A binder at this site had to satisfy a chemically mixed surface, in which aliphatic side chains on strands lay close to histidines, exposed loop backbone and charges of both signs. Covering the nonpolar groups was favorable in principle, but any polar group buried with them needed a partner. The target was a bacterial HicA family toxin from a type II toxin-antitoxin system, and the binder was a nanobody (VHH). All structures and binding effects described here were computed, not measured.

Target sequence: MMRSKHPNKELEAAIRYAELHGWTVHMRPRGKTWGILVCPIKEHGNHLKSIHATPGRPENRAREIRRLVDRCKTETP

Starting nanobody, the first lead: QVQLVESGGGLVQAGGSLRLSCAASGRSFSLYNIGWFRQAPGKERDIVAAIIFDDDDLYYADSVKGRFTISRDNAKNTVYLQMNSLKPEDTAVYYCNARDYSIKTPPEGTSWGQGTQVTVSS

Predicted structure:
Amino acid sequence: MMRSKHPNKELEAAIRYAELHGWTVHMRPRGKTWGILVCPIKEHGNHLKSIHATPGRPENRAREIRRLVDRCKTETP
Amino acid sequence: QVQLVESGGGLVQAGGSLRLSCAASGRSFSLYNIGWFRQAPGKERDIVAAIIFDDDDLYYADSVKGRFTISRDNAKNTVYLQMNSLKPEDTAVYYCNARDYSIKTPPEGTSWGQGTQVTVSS
Repeated sequence: MMRSKHPNKELEAAIRYAELHGWTVHMRPRGKTWGILVCPIKEHGNHLKSIHATPGRPENRAREIRRLVDRCKTETP
Repeated sequence: QVQLVESGGGLVQAGGSLRLSCAASGRSFSLYNIGWFRQAPGKERDIVAAIIFDDDDLYYADSVKGRFTISRDNAKNTVYLQMNSLKPEDTAVYYCNARDYSIKTPPEGTSWGQGTQVTVSS
């Protein structure tokens, strides 16, 4: 089942990048928080990121998401 | 190192309520997510509820929305999970978890409590 797209293109691309790496999106029905990204690695605990619907600096928020995902990407050690 | 101590678990009848506490001690935790996971027999450990440090956003798993409430008492450095309208499927070991975002690379900065058993009888 497909989720709603984020209204900002750069954030949507970063969210799709997270999803490709196993992160899940938990949509929020109302408020400034559009959704929450959840890390696929249970041992990382509360490794969560709030995504706002209308962030003041969406480019920075998108970069933060990509960096967060990259730090969690694992190849077999 | 941060230490997390859970309390408040026990046996309760379906429809009842329990309040879990997680006291945090040790190092400073100015940039962390804190919340609760649970693990039922034969299941993976799953997230239940969390307070996200940025803007104090709250996360709830769909299975507990409207029944569970997470809250925080900063003076006591303690996080609570108020569990209402409990169901037998809520039976699990509940773990407190803190993720310190001043430490950028997980799993570093991730701490778990010892767990507290919650049993909901029909």

Residues were numbered sequentially along each chain, without an antibody numbering scheme. All swaps were in the binder, and target residues are identified as such.

## Trial 1: positions 33 and 50

In N33I/A50T, the CDR1 residue N33 had hydrogen-bonded to the backbone of target N46 and L48, which CDR2's A50 only grazed. The pair was predicted to destabilize the complex severely, and no reliable binding geometry emerged. Isoleucine cannot form side-chain hydrogen bonds, a plausible cause, although the threonine may have contributed.

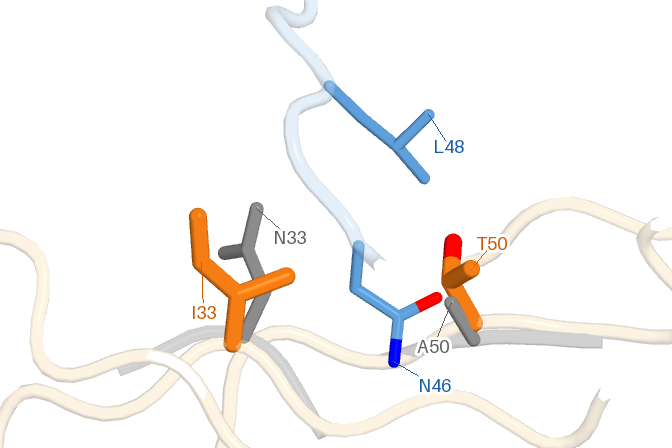
N33I/A50T overlaid on the earlier pose near target N46 and L48, with old side chains gray, new ones orange and target residues blue. Here and below, any dashes link polar atoms that lie close in one sampled model; some don't hold up in repeat predictions, and the text doesn't count them.

## Trial 2: positions 33 and 59

N33Q/Y59R lengthened the same amide and replaced a CDR2 tyrosine that hydrogen-bonded to target H26 and covered target I36, V38 and L48. Computed binding went down steeply, leaving the pose uncertain. Glutamine may have overreached the backbone, and arginine probably suited the aliphatic patch poorly.

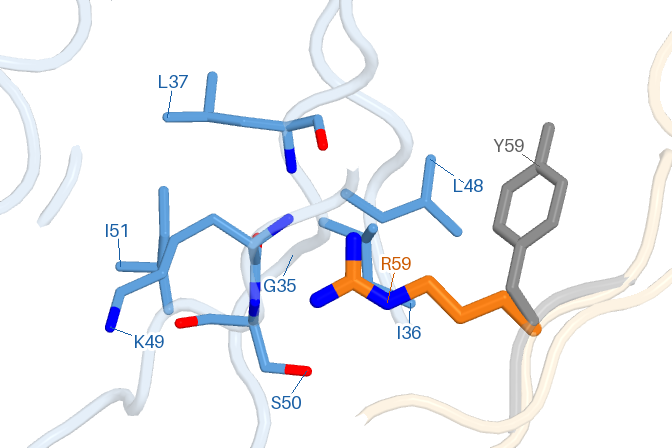
Y59R overlaid on the earlier pose near target I36, L48 and S50.

## Trial 3: positions 57 and 106

Before D57N/P106Y, D57 in CDR2 hydrogen-bonded to target T33 and S50, and P106 in CDR3 rested against target H44 and H47. The variant was a poorer predicted binder. N57 kept only the T33 contacts, while Y106 reached target E43, H44, E75 and P77. Binder D55 lost its salt bridge to target K32, and binder T110 its bond to the target H44 backbone. These losses may have outweighed the ring's wider reach.

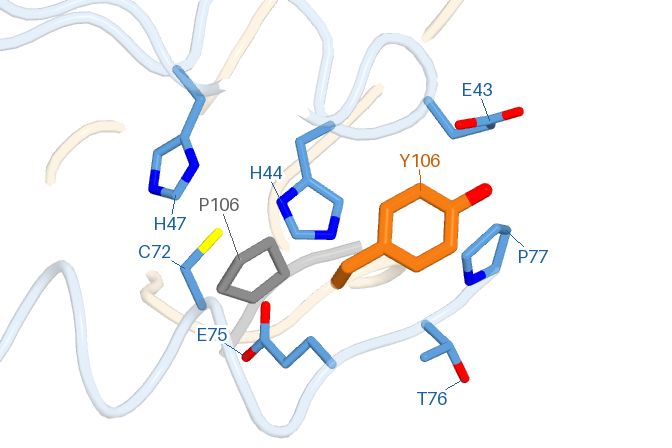
P106Y among target E43, H44, H47, E75 and P77.

## Trial 4: positions 33 and 34

N33H/I34N changed the backbone-binding asparagine and its CDR1 neighbor, which hardly met target N46. It scored far below the current lead and could not be placed reliably. Histidine may not have reproduced the amide's geometry, and a polar residue at 34 may have disturbed the nanobody's own core.

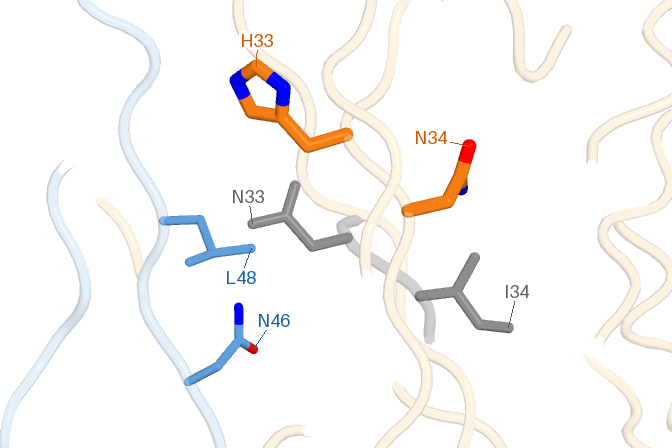
N33H/I34N beside target N46 and L48.

## Trial 5: positions 50 and 59

A50V/Y59E enlarged the alanine near target N46 and L48 and removed the ring covering target H26, I36, V38 and L48. The swaps were predicted to diminish binding greatly. V50 made firmer contact with both neighbors. E59 kept a hydrogen bond to target H26 and formed a salt bridge with target R28, but left the aliphatic patch, and binder I47 lost target L48. The new ion pair apparently could not replace that nonpolar cover.

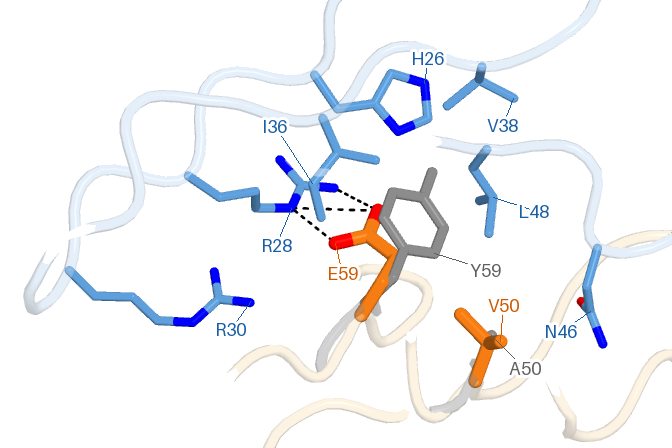
Y59E/A50V near target H26, R28, I36, V38, N46 and L48.

## Trial 6: positions 52 and 110

I52R/T110N replaced a CDR2 isoleucine lying against target I36 and L48, and a CDR3 threonine bonded to the target H44 backbone. The result was a much poorer predicted binder with no dependable pose. Placing a charge between aliphatic side chains was the likelier problem, though the swaps were not tested apart.

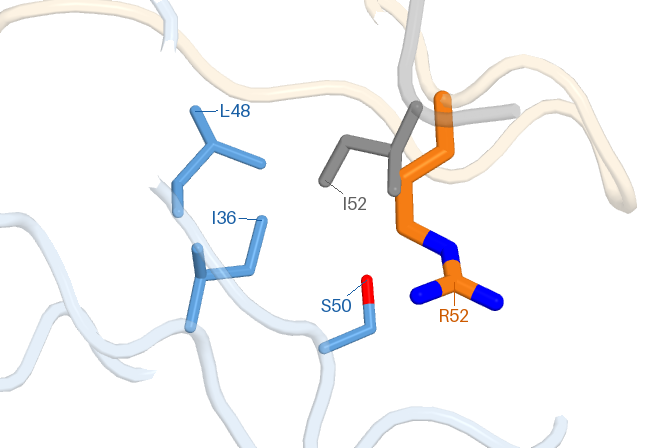
I52R beside target I36, L48 and S50.

## Trial 7: positions 99 and 106

R99N/P106F altered CDR3 where R99 touched target N46 and P106 touched target H44 and H47. Computed binding went down. N99 bonded to the target H44 backbone and F106 met target H47 and E75, but binder T110 lost its H44 bond and binder W112 left target E43. As in trial 3, a ring in place of proline may have shifted the loop.

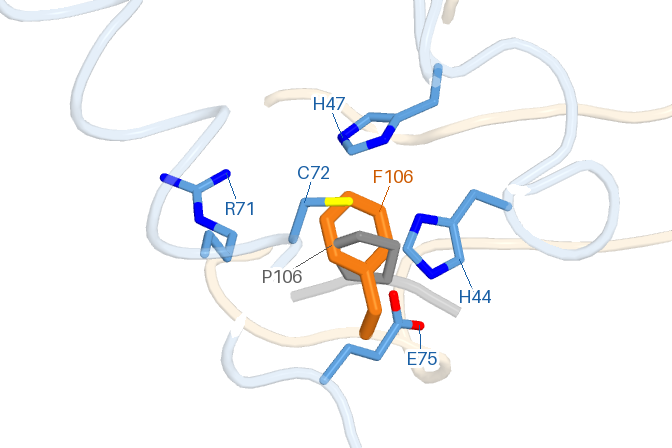
P106F among target H44, H47, R71 and E75.

## Trial 8: positions 35 and 107

G35Y/P107F put aromatic rings at two lightly engaged positions, G35 in CDR1 near target N46 and P107 in CDR3 near target E43 and H44. A large destabilization of the complex was predicted, and the binding mode was unresolved. Crowding was plausible, since a glycine position may leave no room for a side chain.

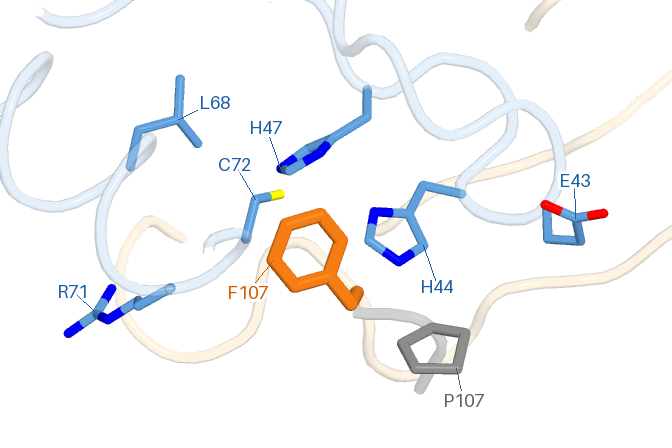
P107F overlaid on the earlier pose near target E43, H44 and H47.

## Trial 9: positions 99 and 106

R99P/P106S replaced the arginine against target N46 and the proline against target H44 and H47. This variant scored far below the current lead, without a trustworthy pose. Adding one proline and removing another changes the conformations available to a backbone and may have reshaped CDR3.

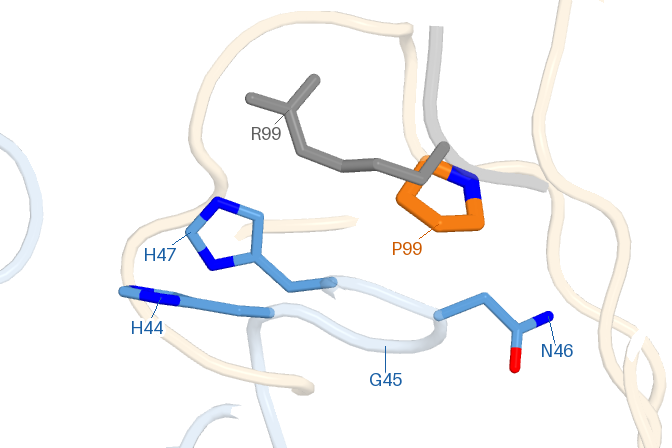
R99P overlaid on the earlier pose near target H44, G45, N46 and H47.

## Trial 10: positions 101 and 110

Y101V/T110S shortened two CDR3 side chains. Y101 had touched target H47 and bonded to the target L48 backbone, while T110 had bonded to the target H44 backbone. The pair was predicted to boost binding and became the current lead. V101 made no persistent contact, S110 only brushed target H44 and G45, and binder D55 eased away from target K32. The contacts did not explain the gain.

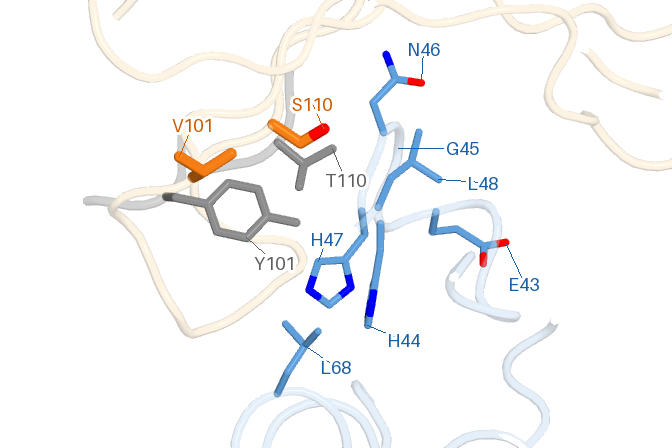
T110S/Y101V near target H44, G45, H47 and L48.

## Trial 11: positions 99 and 107

In the new lead, R99 lay against target N46 and H47, and P107 against target H44. R99S/P107L was predicted to destabilize the complex. S99 bonded to the backbone of target H44 and N46, and L107 reached target E43, H44 and E75. These added contacts did not account for the decline, which may have reflected loss of the long arginine or of proline's rigidity.

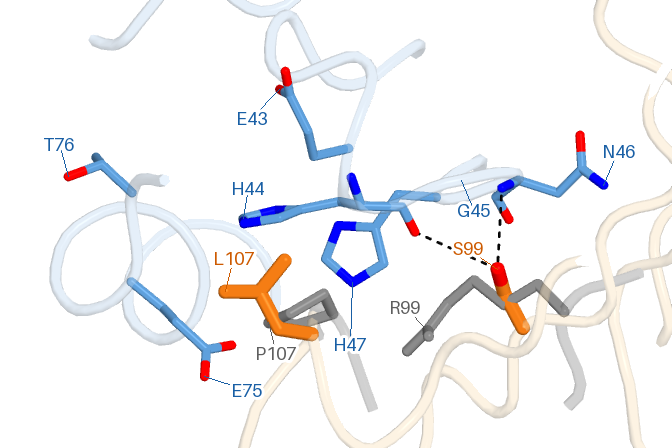
R99S/P107L near target E43, H44, N46, H47 and E75.

## Trial 12: positions 57 and 110

D57T/S110R replaced the aspartate bonded to target T33 and S50 and the serine skimming target H44 and G45. Computed binding went up, and both swaps were carried forward. T57 kept the T33 bond and added contact with target I36, while binder D55 took up a bond to target S50. R110 lay along target H44, bonded to the backbone of target E43 and T76, and formed a salt bridge with target E75. Either threonine's mixed polar and nonpolar character or arginine's charge and reach could have helped.

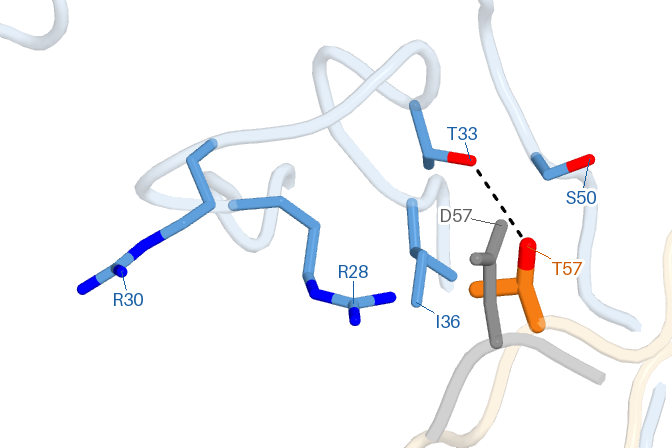
D57T among target R28, T33, I36 and S50.

## Trial 13: positions 59 and 107

Y59H/P107E exchanged the tyrosine on target H26, I36, V38 and L48, together with a proline that now had no lasting contact. Predicted binding was essentially unchanged, and the current lead was kept. H59 still touched target H26 and I36, while E107 met target E75 and hydrogen-bonded to target T76. The smaller ring may have preserved enough cover, or the new bonds may have offset a loss.

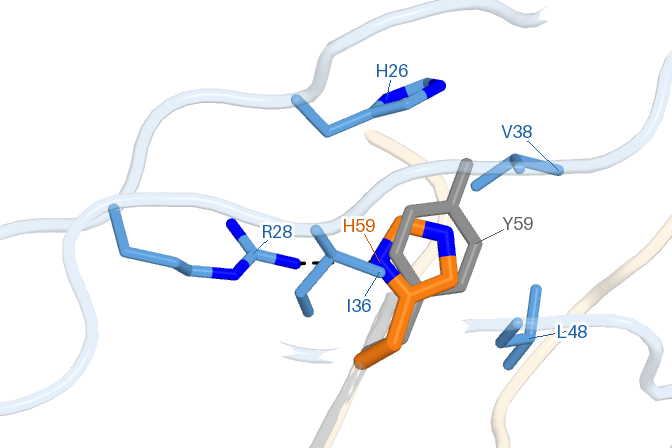
Y59H near target H26, I36, V38 and L48.

## Trial 14: positions 54 and 108

D54T/E108Y removed two acidic residues, D54 in CDR2 at the edge of target S50 and E108 in CDR3, which had no stable partner. The variant was a better predicted binder and became the current lead. T54 remained peripheral, whereas Y108 lay against target E75 and T76 and bonded to the T76 backbone. Binder R99 and R110 gave up hydrogen bonds to target H47 and E43, respectively. The tyrosine's contacts and less negative charge near target E75 were plausible reasons, although neither swap was isolated.

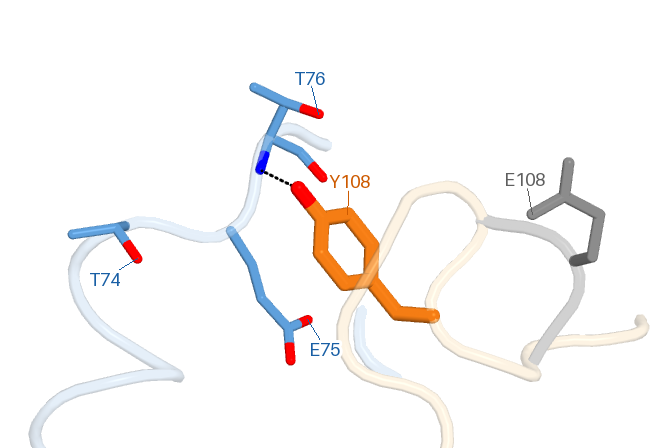
E108Y near target T74, E75 and T76, with the old binder overlaid on the new pose.

## Trial 15: positions 59 and 110

Y59M/R110W replaced the ring on target H26, I36 and V38 and the arginine engaging target H44, E75 and T76. Computed binding fell sharply, and no credible pose was found. Tryptophan could not keep the salt bridge and may have been too broad, while methionine lacked the flat face shared by tyrosine and histidine.

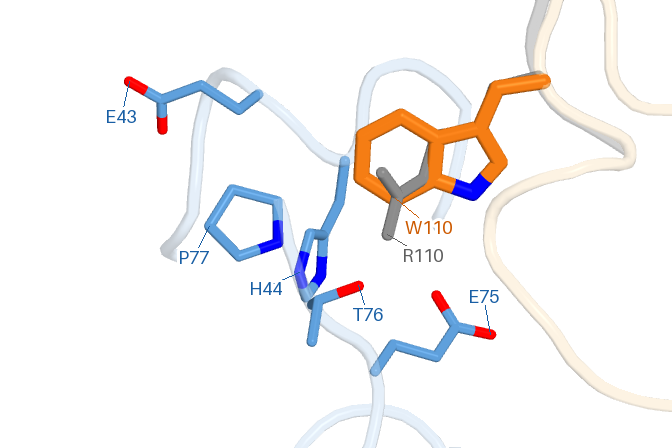
R110W near target E43, H44, E75 and T76.

## Trial 16: positions 33 and 104

N33K/K104R changed the asparagine bonded to the backbone of target N46 and L48, and a CDR3 lysine resting on the like-charged target R71. It scored far below the current lead. K33 scarcely reached either partner, R104 remained near R71 without resting on it, and binder T57 lost its bond to target T33. Loss of the asparagine's fit was the likely cause, consistent with every swap at 33.

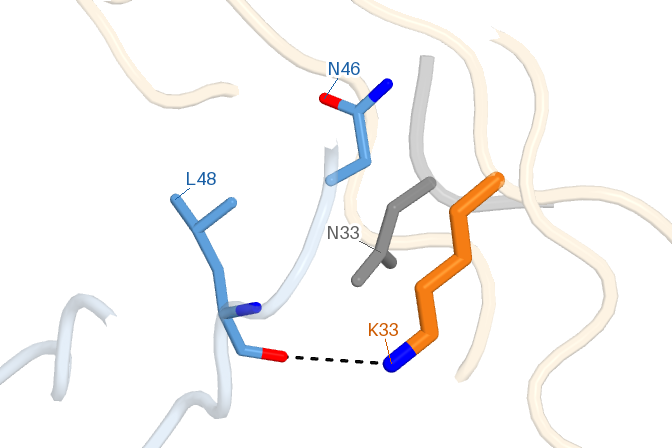
N33K beside target N46 and L48.

## The final design and the target's preferences

The best design came from trial 14 and carried D54T/D57T/Y101V/E108Y/T110R relative to the start. It was a far better predicted binder than the starting nanobody, with a confidently modelled interface.

Final sequence: QVQLVESGGGLVQAGGSLRLSCAASGRSFSLYNIGWFRQAPGKERDIVAAIIFTDDTLYYADSVKGRFTISRDNAKNTVYLQMNSLKPEDTAVYYCNARDVSIKTPPYGRSWGQGTQVTVSS

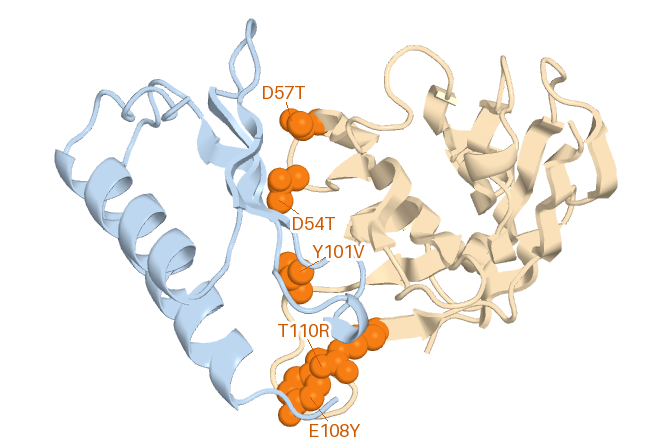
The final complex, with the target pale blue, the binder pale orange and side chains that differ from the start as orange spheres.

Because swaps always came in pairs, preferences at single positions remained inferences. At the target's N46 loop, the predictions favored a short amide at binder 33 to engage the backbone, alongside the hydrogen-bonding binder N97 and the aromatic framework residues F37 and W112. On the target's I36, V38 and L48 patch, they favored aliphatic side chains at binder 47 and 52 and a ring at 59, with threonine at 57 on the polar rim. Around target H44, E75 and T76, they favored arginines at binder 99 and 110 and tyrosine at 108. Binder D46 paired with target K42 in both the starting and final designs.

The predictions argued against replacing binder N33, R99 or P106, enlarging binder G35 or A50, and bringing charge onto the aliphatic patch. They also gave no support to adding contacts for their own sake, since several variants gained contacts yet scored below the lead.